The target is an archaeal protein containing the guanine nucleotide exchange domain of the translation elongation factor EF1B beta/delta subunit.

Target sequence: MGKMLVIFKLYAEENGQLEGILEEAKALKSAEFKDAKREPIAFGLECLKVGFVLPDKIEGVLEKLEADLKAIPNVTEAEQAGMTLL

Starting nanobody, numbered sequentially along its chain: QVQLVESGGGLVQAGGSLTLSCVASGRTFDLDIMGWFRQAPGKEREFVAAIELSGGITNYADSVKGRFTISRDDAKNTVYLQMNSLKPEETAVYYCAAASIDGLLGGEGTYDYWGQGTQVTVSS

Predicted starting complex, target first:
Amino acid sequence: MGKMLVIFKLYAEENGQLEGILEEAKALKSAEFKDAKREPIAFGLECLKVGFVLPDKIEGVLEKLEADLKAIPNVTEAEQAGMTLL
Amino acid sequence: QVQLVESGGGLVQAGGSLTLSCVASGRTFDLDIMGWFRQAPGKEREFVAAIELSGGITNYADSVKGRFTISRDDAKNTVYLQMNSLKPEETAVYYCAAASIDGLLGGEGTYDYWGQGTQVTVSS
Repeated sequence: MGKMLVIFKLYAEENGQLEGILEEAKALKSAEFKDAKREPIAFGLECLKVGFVLPDKIEGVLEKLEADLKAIPNVTEAEQAGMTLL
Repeated sequence: QVQLVESGGGLVQAGGSLTLSCVASGRTFDLDIMGWFRQAPGKEREFVAAIELSGGITNYADSVKGRFTISRDDAKNTVYLQMNSLKPEETAVYYCAAASIDGLLGGEGTYDYWGQGTQVTVSS
């Protein structure tokens, strides 16, 4: 089965919320968490860039992951930033 | 910090075979994945195959499954693409690419390192 790496940016109102968001993202069962990085946005605020591995070509798995990420407490926005086949 | 050099391209008749090689040098110990992409004239670069370096798990574009095989020689930091039953539409420049997961994350899916490419021409 083919795999893809999908990358999301997760936004919060304050940097102090990002560690909790990361822990929730790691705990999701909808995809395999691979890594995360903080990325500067503006004026000292950061977002959390997270990478997940999903099976390629299975309907609904990406939509489920996006919904689960948006449901994490304190996430104000979840945005797909990229993907690549692995 | 990592250099990739492809070899093995050339002219082949339809139905024939070629083996491409890619040698990685430099700071290769952080790499997690190596793979092959190709770009035909006037088309976007497309994924062909990749191999995870730690576990040897492979992935292929649907268009090449069953005909192409990616493999590696860890002792030589070398990845191979065996291409069998070649078709004229597979004429393209083939690029070796490599990345760490961290680098893929930072590049939003773009592999960190790329070779200069090797031309494969499949004649009918």

All structures and binding effects described here are computed predictions, and none has been measured.

Introduced into this binder, G109L is a large predicted setback for binding. The CDR3 glycine only grazes target I7, M83 and T84, and with leucine the binder has no reliable placement. There may be no room for a side chain here, or the loop may need glycine's flexibility. The starting design stands.

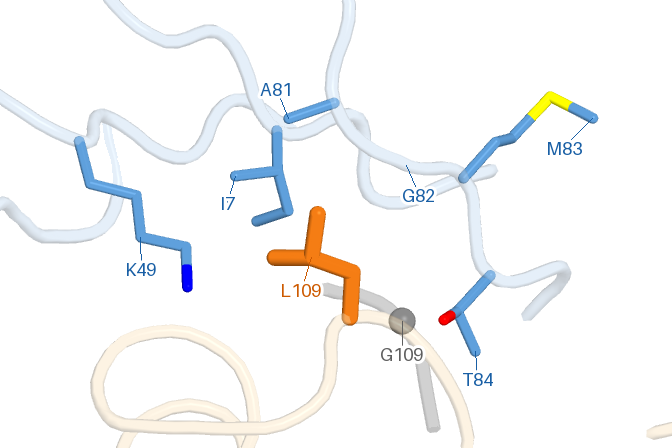
G109L beside target I7, M83 and T84, with the old residue in gray, the new one in orange and target residues in blue. Throughout, dashed lines are the polar contacts of just the one model drawn; some don't hold up in repeat predictions, and the text doesn't count them.

A50V appears to improve predicted binding to the target. Both alanine and valine at this CDR2 position rest against L86, the target's last residue, although binder N59 stops packing there after the edit. The two added methyl groups plausibly fit the leucine more snugly. This becomes the best design so far.

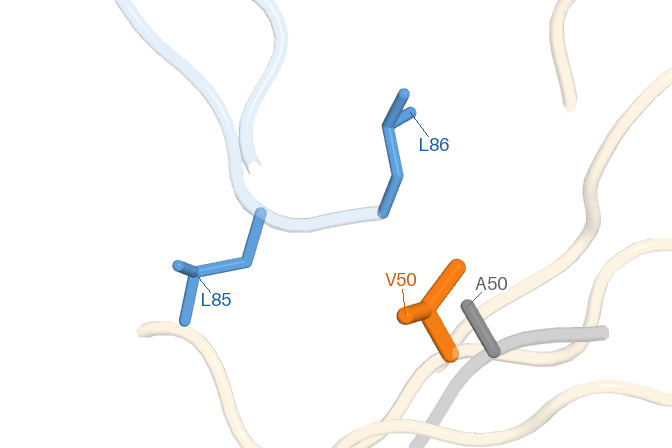
A50V beside target L85 and L86.

The thing to know about T58L+E108L is that it greatly weakens the modelled interaction. Position 58 in CDR2 makes no lasting contact in either form. In CDR3, E108 forms salt bridges with target K9 and K49, lies near the like-charged E39, and packs against K49 and A81; leucine keeps only A81. Leaving the lysines without a polar side chain as partner may outweigh contacts gained elsewhere, though neither edit is tested alone. Both are dropped.

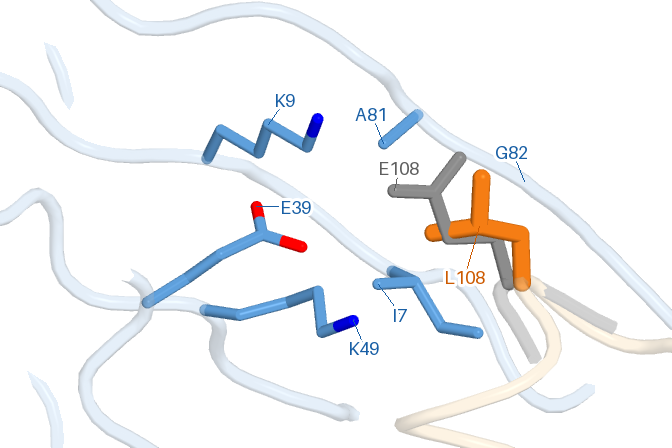
E108L among target K9, E39, K49 and A81.

For V50F+N59L, the model reports severely impaired binding. Binder V50 packs against target L86 while N59 hydrogen-bonds to that residue's backbone, and the edited binder finds no dependable position. Phenylalanine may crowd the site, and leucine's side chain cannot make the hydrogen bond, so either could be responsible. The pair is discarded.

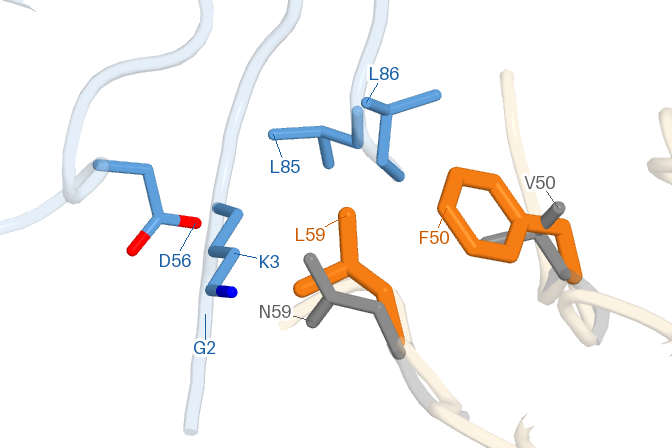
V50F+N59L laid onto the earlier pose, near target G2, K3, L85 and L86.

Introducing L105M+E108Q into CDR3 lowers predicted affinity. L105 lies against target I7, D35, A36, K37, K49 and V50. Methionine covers much the same patch, trading A36 for G51 and adding a backbone hydrogen bond to K49. Glutamine loses both salt bridges and touches only target A81, which suggests, without proving, that the cost lies at position 108. Neither edit is kept.

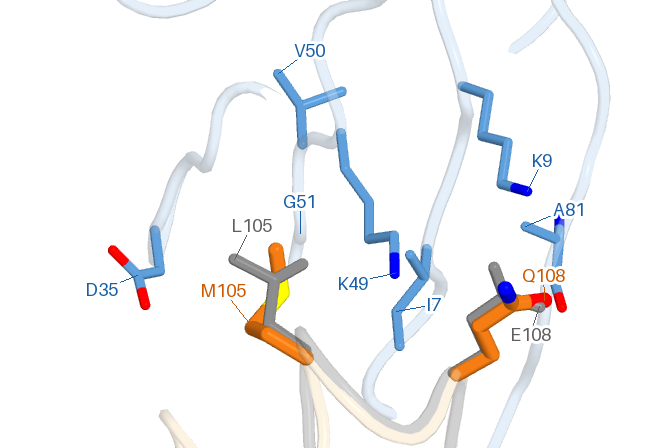
L105M+E108Q with target I7, K9, D35, K49, G51 and A81.

With L105I, computed affinity falls sharply. The binder adopts a different pose, in which isoleucine holds none of leucine's contacts around target I7 and K37. Branching next to the backbone may disturb the loop in this particular sequence, but the contacts do not explain so large a rearrangement. Leucine stays.

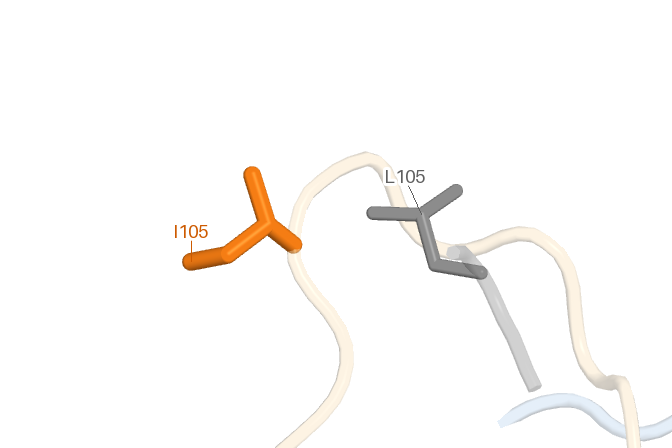
L105I with the old binder laid onto the new pose and no target residue within drawing range.

Introduced at the same position, L105V is a predicted setback for binding. The pose shifts, valine merely brushes target A81 and G82, and binder E108 loses its salt bridge to target K49. Valine may be too short to hold the patch that leucine covers. The best design so far still carries A50V alone.

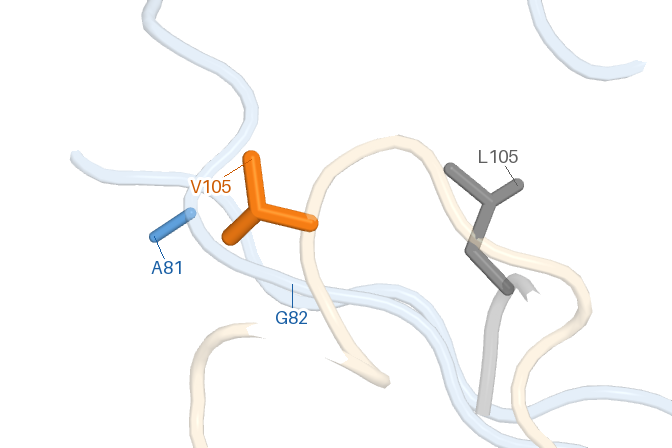
L105V near target A81 and G82, with the old binder laid onto the new pose.

N59G+Y111H appears to impair predicted binding severely. The edits remove the CDR2 amide that bonds to the backbone of target L86 and replace a CDR3 tyrosine that lightly touches target T84 and L85. No trustworthy complex results, so the loss cannot be divided between them. Both are set aside.

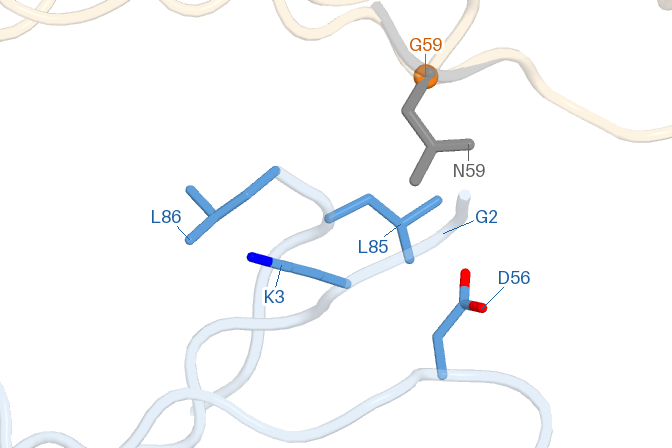
N59G laid onto the earlier pose, beside target G2, K3 and L86.

The thing to know about I57K+E108N is that it strengthens the modelled interaction. In CDR2, I57 scarcely reaches target M1, and lysine has no persistent partner. Asparagine at 108 gives up the salt bridges but hydrogen-bonds to target K49, stays against A81 and removes a negative charge from beside E39. Binder I101 also gains contact with target K34, and binder L105 a backbone hydrogen bond to K49. A neutral partner for K49 plausibly suits this patch of mixed charge, though neither edit can be credited alone. Both join A50V in the best design so far.

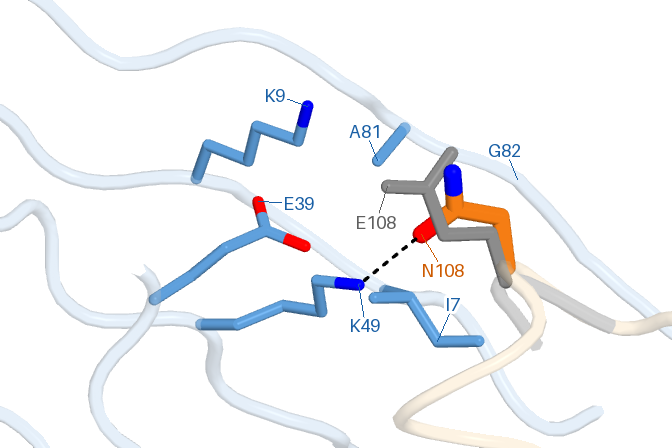
E108N among target K9, E39, K49 and A81.

For G106S, the model reports essentially unaltered binding. This CDR3 residue keeps its backbone hydrogen bond to target K49, and serine adds a hydrogen bond to target K37. The new bond may do little more than replace bonds to water. Glycine is retained.

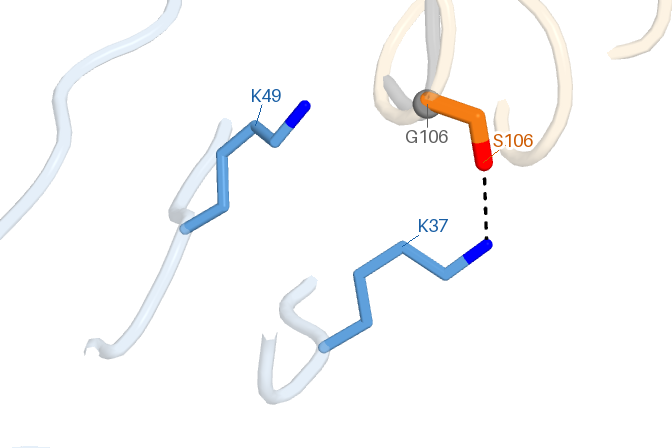
G106S with target K37 and K49.

Introducing L104I into CDR3 lowers predicted affinity. Either isomer packs against target L5 and T84, but the neighbouring binder residue L105 loses its packing against target K49. Moving the branch toward the backbone may nudge the loop out of its best fit. The edit is not carried forward.

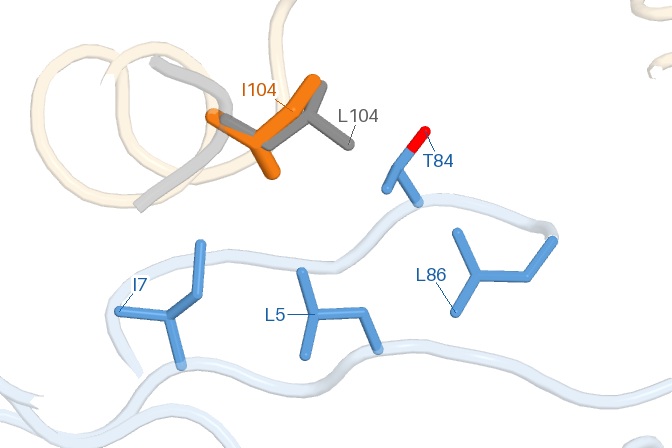
L104I beside target L5, I7, T84 and L86.

With L105I made in the present design, affinity is expected to increase. Isoleucine packs against target I7, D35, K37 and K49, exchanges target A36 and V50 for G51, and preserves the backbone hydrogen bond to K49. Binder D102 also gains packing against target K37. The same edit changed the pose before I57K+E108N was present, so that pair presumably lets the loop accommodate it. L105I is added to the best design so far.

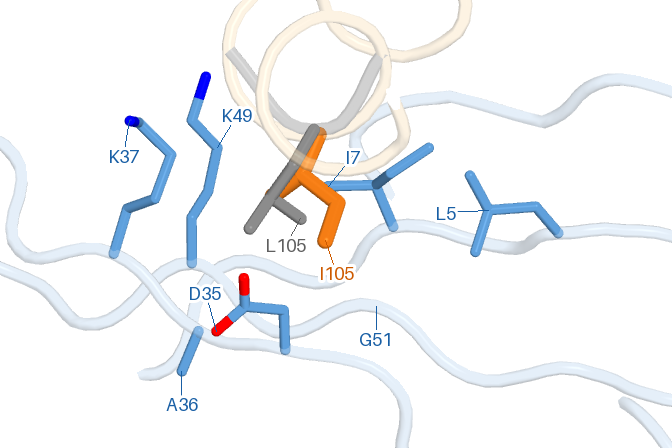
L105I among target I7, D35, K37, K49 and G51.

Introduced into this binder, Y111D is a major predicted setback. The CDR3 tyrosine makes only glancing contact with target T84 and L85, yet with aspartate no convincing complex forms. Those contacts hardly explain the loss; the ring may support the loop in a way that a small, charged residue cannot. Tyrosine stays.

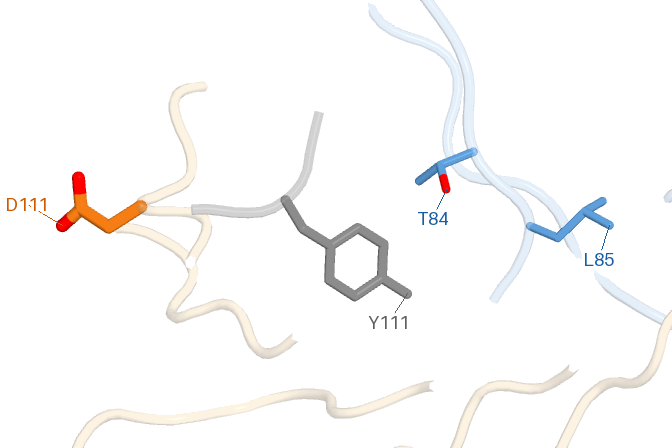
Y111D laid onto the earlier pose, near target T84 and L85.

N59T appears to impair predicted binding to the target. Like asparagine, threonine at this CDR2 position packs against target L86 and hydrogen-bonds to its backbone. The contacts therefore leave the difference unexplained, and asparagine is kept.

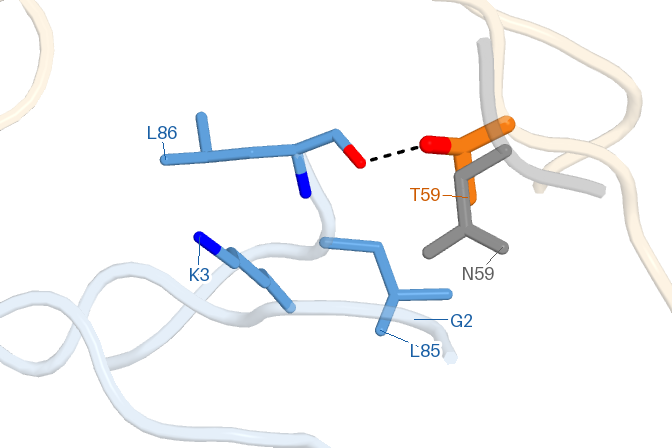
N59T beside target G2, K3, L85 and L86.

The thing to know about L104W is that it drastically weakens the modelled interaction. Leucine fits against target L5 and T84, whereas the tryptophan design has no well-defined binding mode. The indole ring is probably too large for a site that is sensitive even to leucine's isomer. The edit is rejected.

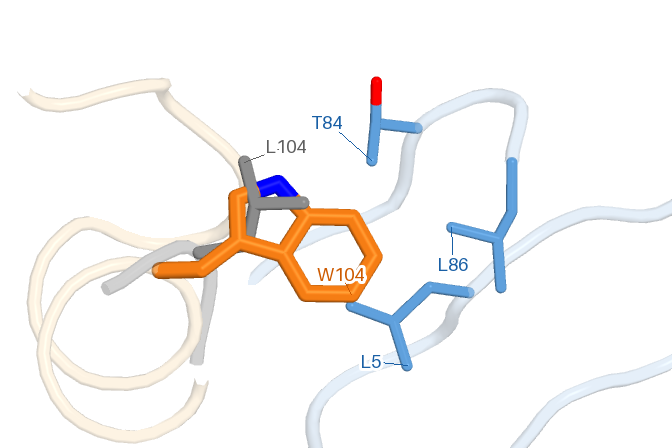
L104W with target L5, T84 and L86.

For N59E+I105N, the model reports greatly impaired binding, with no reliable arrangement of the two proteins. Glutamate would bring a negative charge to the end of the target chain at L86, and asparagine would put an amide where isoleucine meets target I7 and the stems of K37 and K49. Either could be costly, and neither is retained.

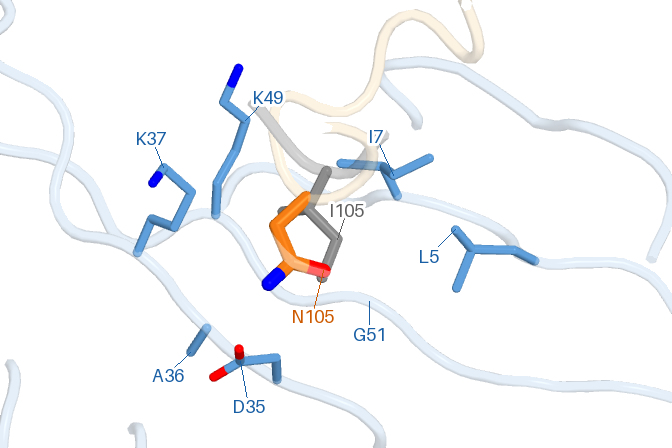
I105N laid onto the earlier pose, among target I7, D35, K37, K49 and G51.

With G109P, affinity is expected to drop steeply. Glycine skims target I7, M83 and T84, while the proline design cannot be placed with confidence. Like leucine, proline adds bulk and restricts the backbone, which suggests that CDR3 needs a very small or flexible residue here. Glycine remains.

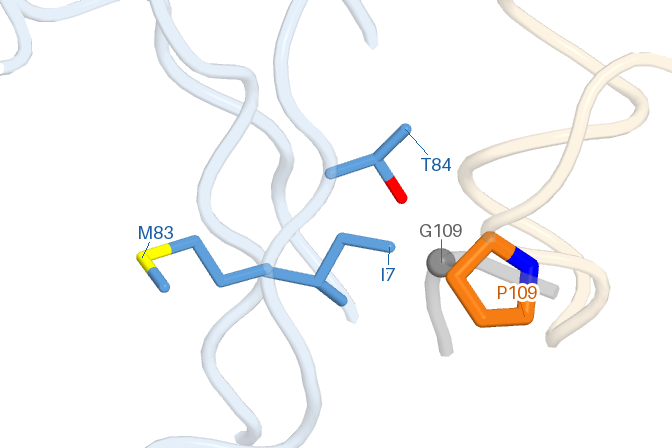
G109P beside target I7, M83 and T84.

The best design overall carries A50V+I57K+L105I+E108N. Its interface is modelled with confidence, and it is predicted to bind far better than the starting nanobody.

Final sequence: QVQLVESGGGLVQAGGSLTLSCVASGRTFDLDIMGWFRQAPGKEREFVAVIELSGGKTNYADSVKGRFTISRDDAKNTVYLQMNSLKPEETAVYYCAAASIDGLIGGNGTYDYWGQGTQVTVSS

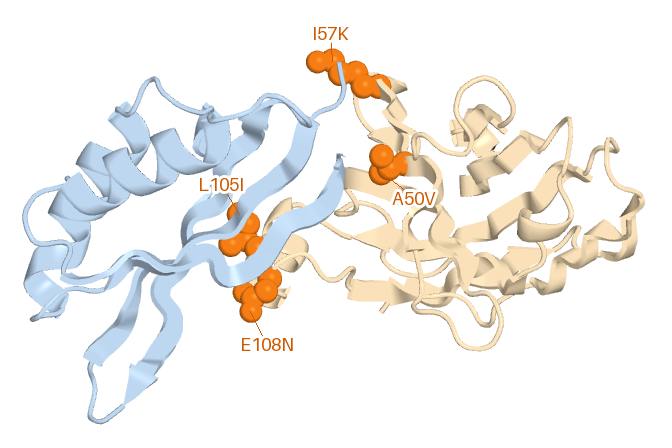
The whole final complex, with the target in pale blue, the binder in pale orange and the side chains that differ from the start as orange spheres.

The predictions favor a binder that holds both the end of the target chain and the face of its strands. At the chain end, binder I33 and V50 offer modest hydrophobic side chains to target L86, binder F47 meets target L85, and binder N59 bonds to the L86 backbone, where asparagine is preferred to threonine. On the strands, binder position 104 favors leucine against target L5 and T84. Position 105 favors leucine or isoleucine against the patch around target I7, with isoleucine preferred only once I57K+E108N is present.

Polar contacts complete the favored interface. Target K49 takes hydrogen bonds from the binder backbone at 105 and 106 and from the short, neutral N108. Salt bridges join binder D62 to target K57 and binder D102 to target K37, although no edit tests them.

The predictions favor keeping binder G109 and Y111 despite their light contacts, and avoiding isoleucine or tryptophan at 104 and, at least alongside E108, valine at 105. Less certainly, because the edits come in pairs, they also discourage an aromatic ring at 50, a polar residue at 105, and side chains at 108 that let go of target K49.